Mutating a nanobody against a SnoaL-like domain-containing protein

A loop tyrosine with prolines close on either side is the landmark of this site on the target, a SnoaL-like domain-containing protein from Alphaproteobacteria. The binder, a 124-residue nanobody, approaches it with CDR2 and CDR3.

Target sequence: MSIRDDLQGLWNIYVAAYRTGDAAGCAALFAEDAELHSPYAPPARGRAAIEALHRVWTQDGGGADKQLTIVKASGSGDLAWSLAVYSEGEAAGEGTSLTVFERQAGGNWLIRMCSLNSSDPHTGG

Starting nanobody: DVQLVESGGGLVQPGGSLRLSCAASGFTFSISTSSWFRQAPGKEREFIGAIGPYNDRTYYAVSEKGRFTISRDNSKNTLYLQMNSLRPEDTAVYYCAARASPFVSGREKRYPYWGQGTLVTVSS

The predicted pose of the binder on its target:
């Protein structure tokens, strides 16, 4: 199984948690000292802050149609990265994520750094 | 416990301008996505545009052609719709809608919170 398939498997677990509003499940895929940077909020630093952010993002059934598909991925040793597209099933709300993963002592991958860019096409009017 | 209340509707002549407001209680616009929709007599409800959290990115339906501007005043927890160069076809009930998700959507079913609407009539 390729590194791309392994990382997509992780993202599929993330998306399943996201769709059901399971903020703790989303955050559990991040390392304890991970960071999430996005255009939607101030940077979230650490797993607790990442969980709090996902609690807001998934409130009131938000994200029920979340999708995330890797476009590119690669890894070397204990580091890997993915470039993925995300959406909520329509043109608005699309973006890309560039994510760095670290292999843990037990062999599993966790997200160490995640950076989101919005593809929303209509800034400023 | 969320309440959105639109105001500022009324009668305006063609070519005129009008600013609509939407005040929120029990909900914070600055960390969420908010939008304007309208419904003309005999038509489906139509997406006008939306504004996202934090960096205030805006998104507009193609049909608006730059005549409408969405903005937000975070100190007053109030959303605005500035409408310029109004035409009789703009006659509609205008609705404010909001969702907790930071992602913009043009689909009304994605918005759990709605105001009661404010009527805009463009007529001479």
């Amino acid at each position: 199984m390729s590194i791309r398939d392994d990382l997509q498997g992780l993202w599929n677990i993330y998306v399943a948690a996201y769709r059901t509003g399971d903020a703790a499940g989303c955050a559990a895929l991040f390392a304890e000292d991970a960071e999430l940077h996005s255009p939607y909020a101030p940077p979230a630093r650490g797993r607790a802050a990442i969980e709090a952010l996902h609690r807001v993002w998934t409130q009131d059934g938000g994200g029920a149609d979340k999708q995330l598909t890797i476009v590119k991925a690669s890894g070397s040793g204990d580091l890997a990265w993915s470039l993925a597209v995300y959406s909520e099933g329509e043109a608005a709300g699309e973006g890309t994520s560039l994510t760095v993963f670290e292999r843990q002592a037990g062999g599993n991958w966790l997200i160490r750094m995640c950076s989101l860019n919005s593809s929303d096409p209509h800034t400023g009017g | 416990d969320v309440q959105l209340v639109e105001s500022g509707g009324g009668l305006v002549q063609p070519g005129g301008s009008l600013r609509l407001s939407c005040a929120a209680s029990g909900f914070t616009f600055s960390i969420s996505t908010s939008s304007w929709f309208r419904q003309a007599p005999g038509k489906e409800r139509e997406f006008i545009g939306a504004i996202g959290p934090y960096n205030d990115r805006t998104y507009y339906a193609v049909s608006e052609k730059g005549r409408f501007t969405i903005s937000r005043d975070n100190s007053k927890n109030t959303l605005y719709l500035q409408m310029n160069s109004l035409r009789p076809e703009d006659t509609a009930v205008y609705y404010c809608a909001a969702r907790a998700s930071p992602f913009v959507s043009g689909r009304e079913k994605r918005y759990p919170y709605w105001g009661q609407g404010t009527l805009v009539t463009v007529s001479s």

All structures and binding effects here are model predictions, and experiments might show otherwise. Numbering runs sequentially along each chain and follows no antibody scheme. Each mutant is made from, and compared with, the best nanobody so far, called the reference.

Mutant 1. S101→D replaces a CDR3 serine that hydrogen-bonds to target E88. In predicted binding, the mutant falls far short of the reference. The model cannot place it reliably, so its contacts are unknown. Repulsion is a likely cause, since a carboxylate replaces a hydrogen-bond donor beside an acidic partner.

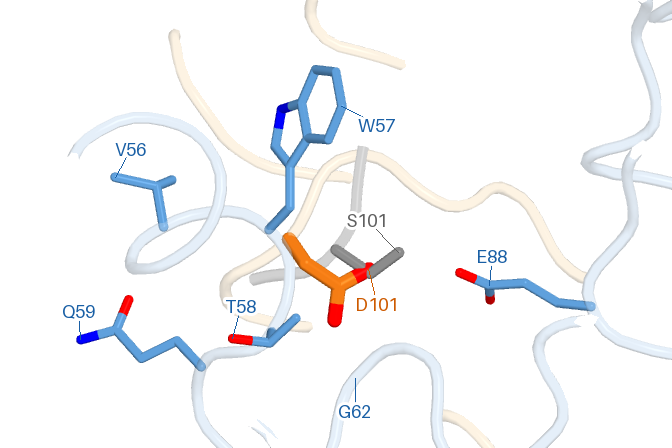
S101→D laid onto the reference pose near target W57, Q59 and E88, with the old side chain gray, the new one orange and target residues blue. Each close-up shows one of several predicted models, with close polar atoms joined by dashes; only those that persist from model to model count as bonds in the text.

Mutant 2. F103→N changes the CDR3 ring that rests against target Y40, Y86, E88 and G93. The model suggests that affinity ends up much lower than before. No dependable pose emerges. A small polar amide probably cannot fill the space a phenyl ring occupies among these tyrosines.

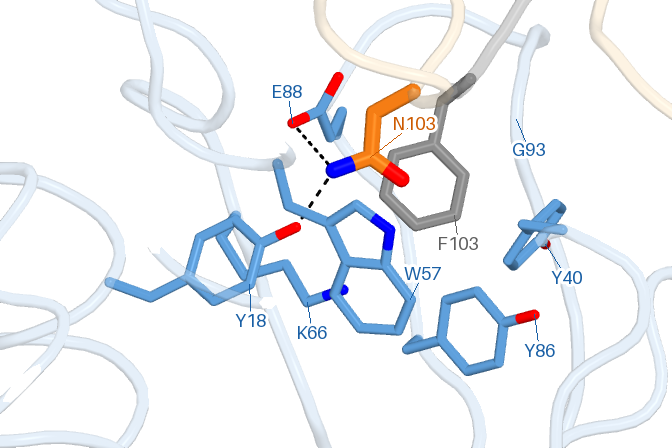
F103→N with target Y40, W57, Y86, E88 and G93.

Mutant 3. Y54→N alters the CDR2 tyrosine lying along target P39, Y40, A41 and P42. The predicted effect on binding is detrimental. N54 still touches P39 and Y40 and hydrogen-bonds to the P39 backbone, while binder R99 gains a bond to the backbone of target G62. These bonds apparently do not repay the lost coverage of A41 and P42.

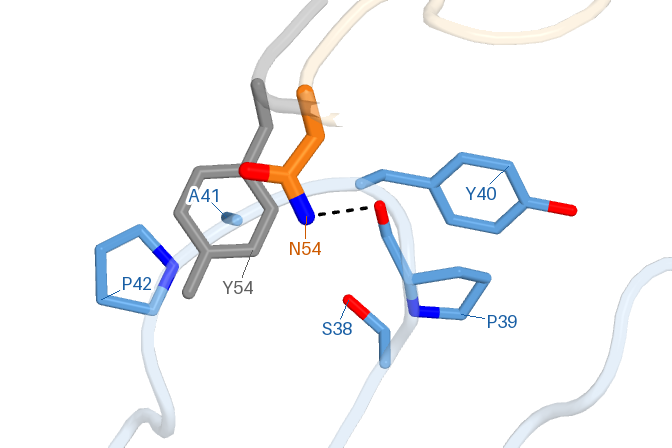
Y54→N beside the target loop from S38 to P42.

Mutant 4. I31→L, Y54→F and R57→L come together. In the reference, I31 grazes target V56, Y54 covers the P39–P42 loop, and R57 leans on P39. Computed affinity is far lower than the reference's. The binder's placement is uncertain, so contacts cannot explain the loss or assign it to one mutation.

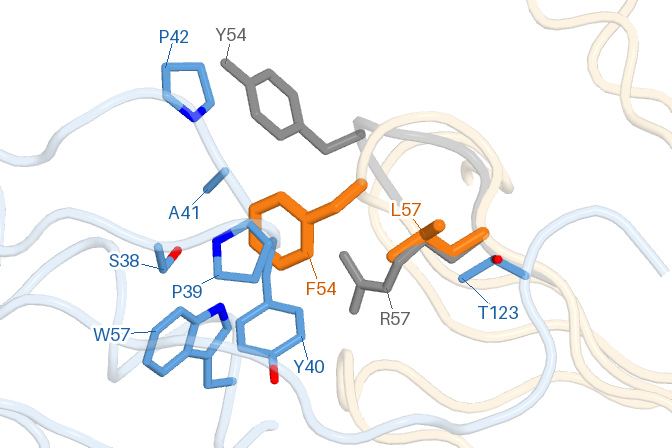
Y54→F and R57→L laid onto the reference pose, with target S38 to P42, W57 and T123.

Mutant 5. I31→V, Y59→F and S105→G change residues that respectively skim target V56, touch P121 and hydrogen-bond to E90. They leave the binder's predicted hold looser. V31 remains marginal, F59 spreads across target D120 to T123, and G105 only brushes A92. Losing the bond to E90 may be the cost, though that mutation is not isolated.

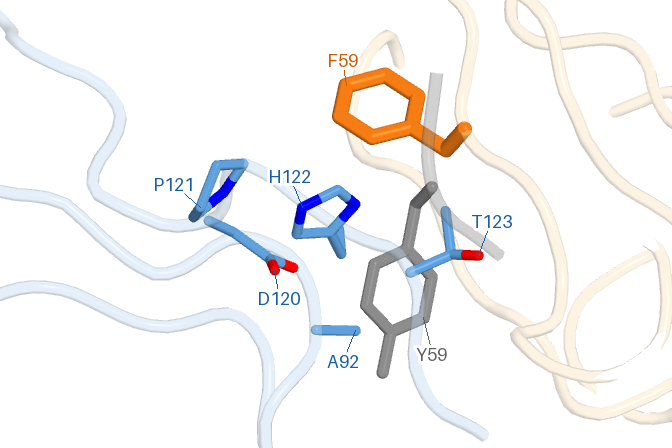
Y59→F with target A92 and D120 to T123.

Mutant 6. N55→R replaces a CDR2 asparagine that hydrogen-bonds to the backbone of target P39. Computed binding is essentially unaltered, and the reference stays. R55 hardly reaches P39, and binder R107 loses contact with target E90. The asparagine's hydrogen bond therefore looks dispensable.

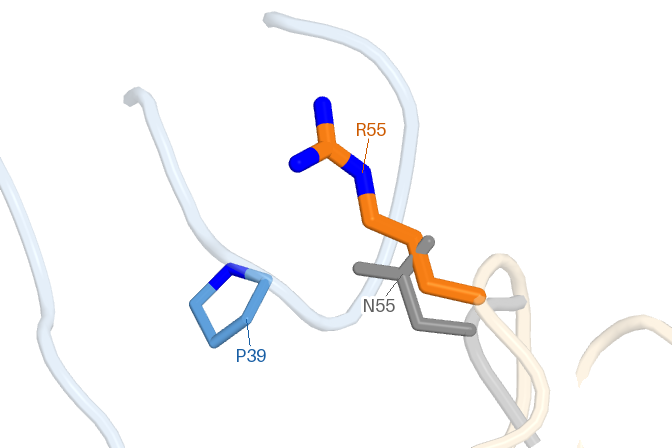
N55→R beside target P39.

Mutant 7. N55→G removes the same side chain, with its bond to target P39. This mutant is predicted to underperform the reference by a wide margin, and it has no trustworthy pose. Since arginine is tolerated, the missing bond is an unlikely explanation. Glycine may instead make CDR2 too flexible.

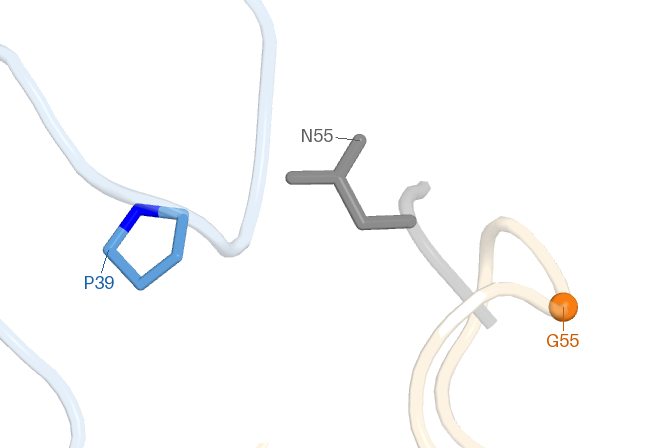
N55→G laid onto the reference pose, beside target P39.

Mutant 8. Y54→G and R57→K change the ring on the target's P39–P42 loop and the arginine against P39. The model puts affinity far below where it was and finds no settled pose. Removing the ring fits the loss seen with Y54→N, but the lysine may contribute too.

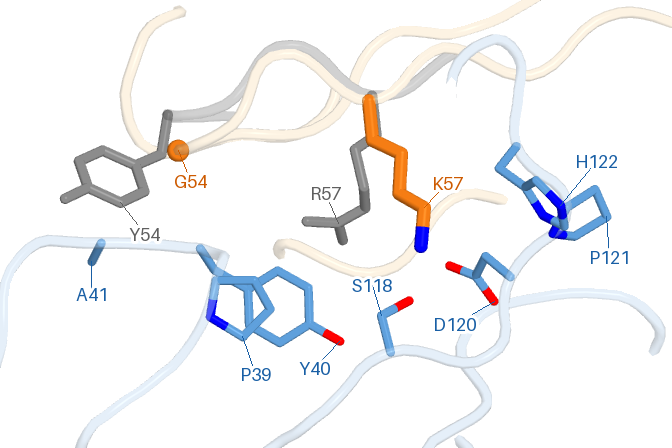
Y54→G and R57→K with target P39, Y40, A41, S118 and D120.

Mutant 9. Y54→V shrinks that same ring, while Y113→R replaces a tyrosine that touches and hydrogen-bonds to target D60. The modelled effect on binding is unfavorable. V54 meets target P39, Y40 and S118, and salt bridges form from binder R113 to target D60 and from binder R107 to target D65. Binder N55 and R110, however, lose hydrogen bonds to the target backbone. Those losses and the uncovered A41 and P42 plausibly outweigh the new charge pairs.

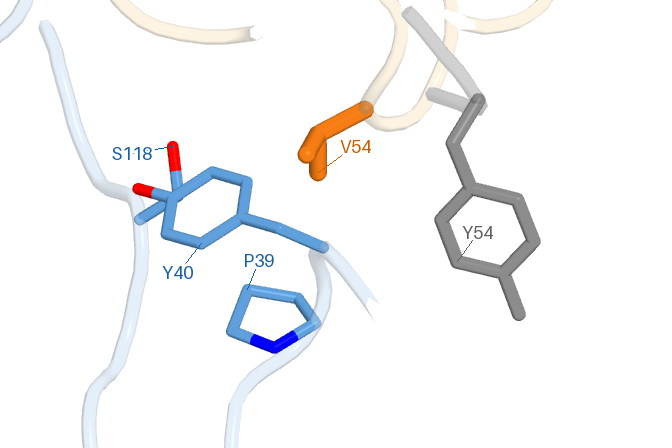
Y54→V with target P39, Y40 and S118, the old binder laid onto the new pose.

Mutant 10. S101→Q, G106→F and R110→Y all fall in CDR3. S101 bonds to target E88, G106 grazes E90, and R110 forms salt bridges with D65 and E90 while bonding to the E88 backbone. Against the reference, expected affinity is much lower. No reliable complex is obtained. Added bulk and a lost positive charge could both suit this acidic patch poorly.

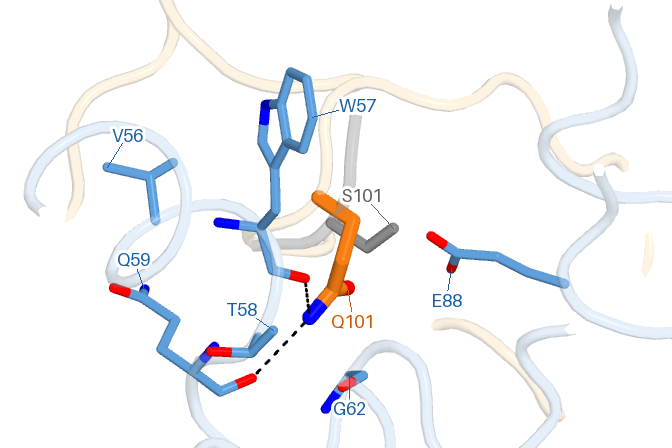
S101→Q with target V56 to Q59, G62 and E88.

Mutant 11. N55→H and Y59→F change the residues that bond to the backbone of target P39 and rest on P121. The pair tightens the predicted hold, and this mutant becomes the reference. H55 lies against P39 and F59 keeps P121. Binder A100 gains contact and a backbone hydrogen bond with target D60, and binder F103 trades target G93 for E94. The benefit may partly reflect this resettling of CDR3, and neither mutation can be credited alone.

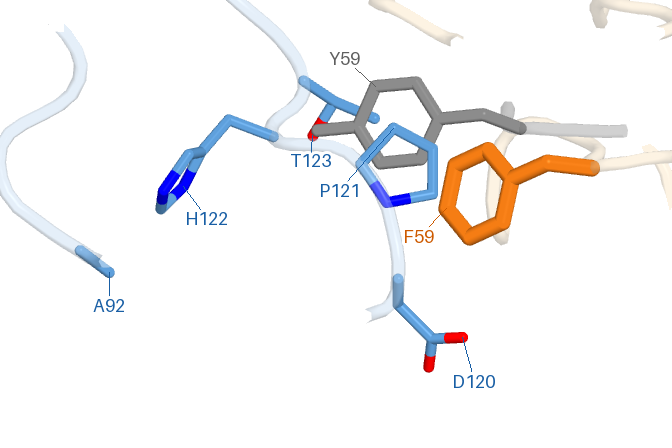
Y59→F with target A92, D120, P121, H122 and T123.

Mutant 12. V104→L lengthens a CDR3 side chain that touches target P121 in the current reference. The computed result is tighter binding, and the mutation is carried forward. The pose shifts, with L104 against target D120 and its backbone hydrogen-bonded to that of G93. Binder D56 gains bonds to target T123, while binder I31, R57 and F59 give up contacts. The longer side chain may help by reseating the interface.

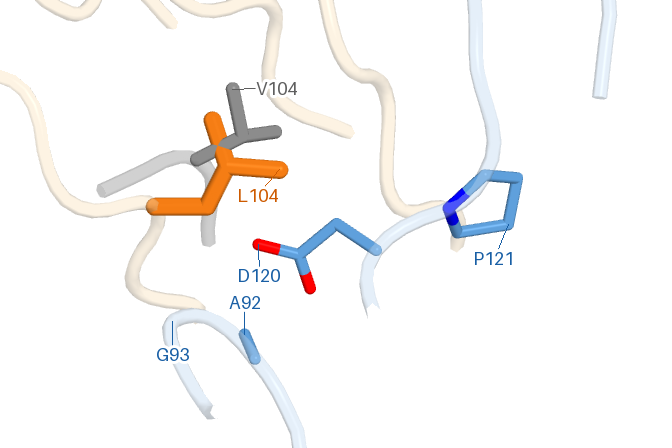
V104→L with target A92, G93, D120 and P121.

Mutant 13. G52→R, H55→D and A100→S are combined. G52 has no persistent target contact, H55 touches target P39, and A100 touches Q59. In predicted binding the mutant outperforms the reference, which it replaces. R52 lies against target P39 and Y40, hydrogen-bonds to S118 and forms a salt bridge with D120. D55 stays on P39, and S100 bonds to Q59 and, through backbone, to D60. Binder T58 takes over from D56 in bonding to target T123. Arginine filling unused space is an appealing explanation, but the mutations are not tested separately.

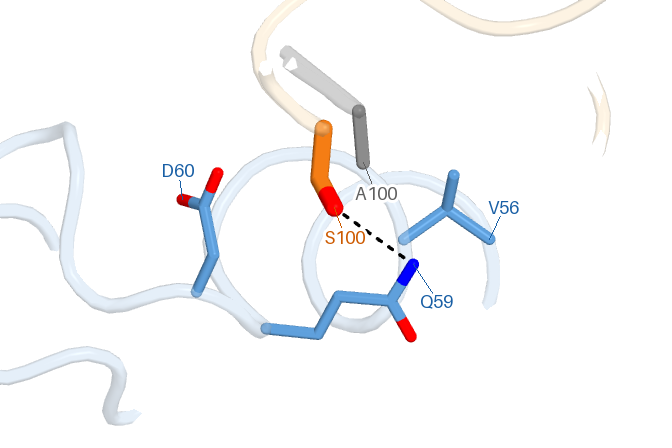
A100→S with target V56, Q59 and D60.

Mutant 14. R57→W, R110→V and Y113→R change three contact residues. R57 touches target D120 and H122 and bonds to the D120 backbone, R110 bridges D65 and E90, and Y113 rests on D60. The model suggests lower affinity than before. W57 and R113 scarcely reach the target, V110 touches A91 instead of the acids, and binder R52 loses its salt bridge. Lost charge pairing probably contributes.

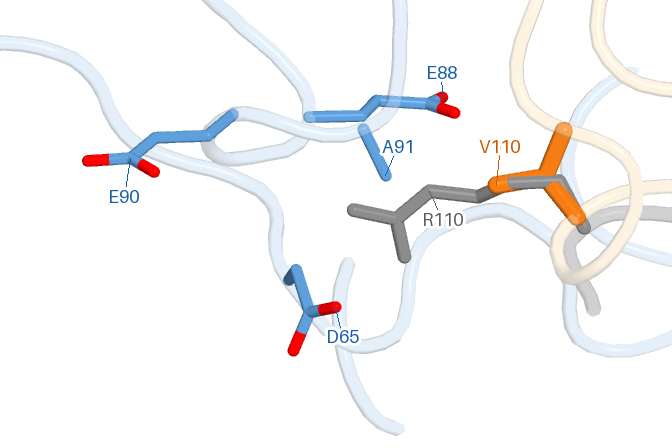
R110→V with target D65, E88, E90 and A91.

Mutant 15. Y54→F takes the hydroxyl off the ring on the target's P39–P42 loop, and R110→H replaces the arginine paired with D65 and E90. The predicted effect is detrimental. F54 keeps the same loop contacts, whereas H110 only brushes target E90 and A92. This points to the shorter, mostly neutral histidine, although a role for the hydroxyl is not excluded.

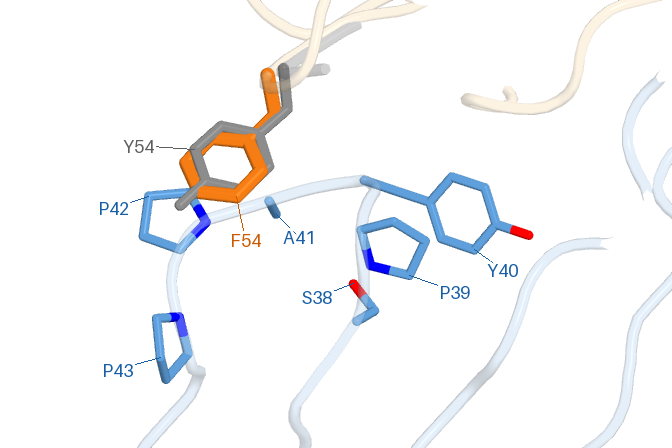
Y54→F along the target loop from S38 to P43.

The best design overall is mutant 13, which carries G52→R, N55→D, Y59→F, A100→S and V104→L relative to the start. Its predicted binding is far better than the starting nanobody's, and its interface is modelled with confidence.

Final nanobody: DVQLVESGGGLVQPGGSLRLSCAASGFTFSISTSSWFRQAPGKEREFIGAIRPYDDRTFYAVSEKGRFTISRDNSKNTLYLQMNSLRPEDTAVYYCAARSSPFLSGREKRYPYWGQGTLVTVSS

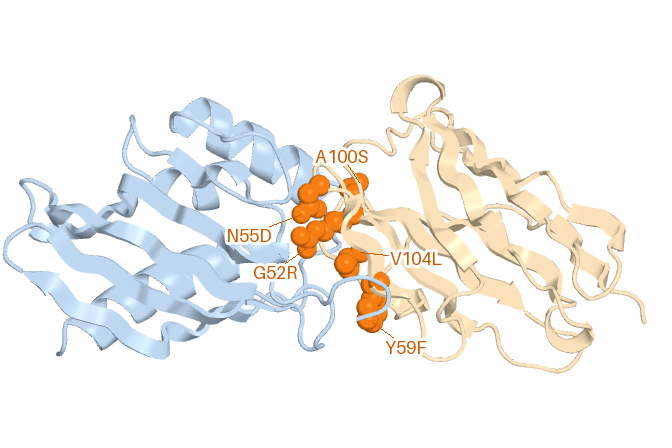
The final complex, with the target pale blue, the binder pale orange and side chains that differ from the start as orange spheres.

The predictions favor a binder that surrounds target Y40 with rings: Y54 along the P39–P42 loop, P102 against Y40 and W57, and F103 against Y40 and Y86. Toward the target's acidic D65, E88 and E90, they favor positive charges and small hydrogen-bond donors, supplied by binder R99, R110, S101 and S105.

Leucine is preferred to valine at binder position 104, the only gain traced to a single mutation. Binder R52, reaching target S118 and D120, and S100, facing Q59 and D60, are supported only as part of a group, as is F59. Position 55 accepts varied polar side chains.

The predictions disfavor glycine at binder position 55, aspartate at 101 and small replacements for the rings at 54 and 103. Every mutant lacking R110 also fares worse, though always alongside other mutations. New hydrogen bonds or salt bridges do not assure a predicted gain when existing packing is given up.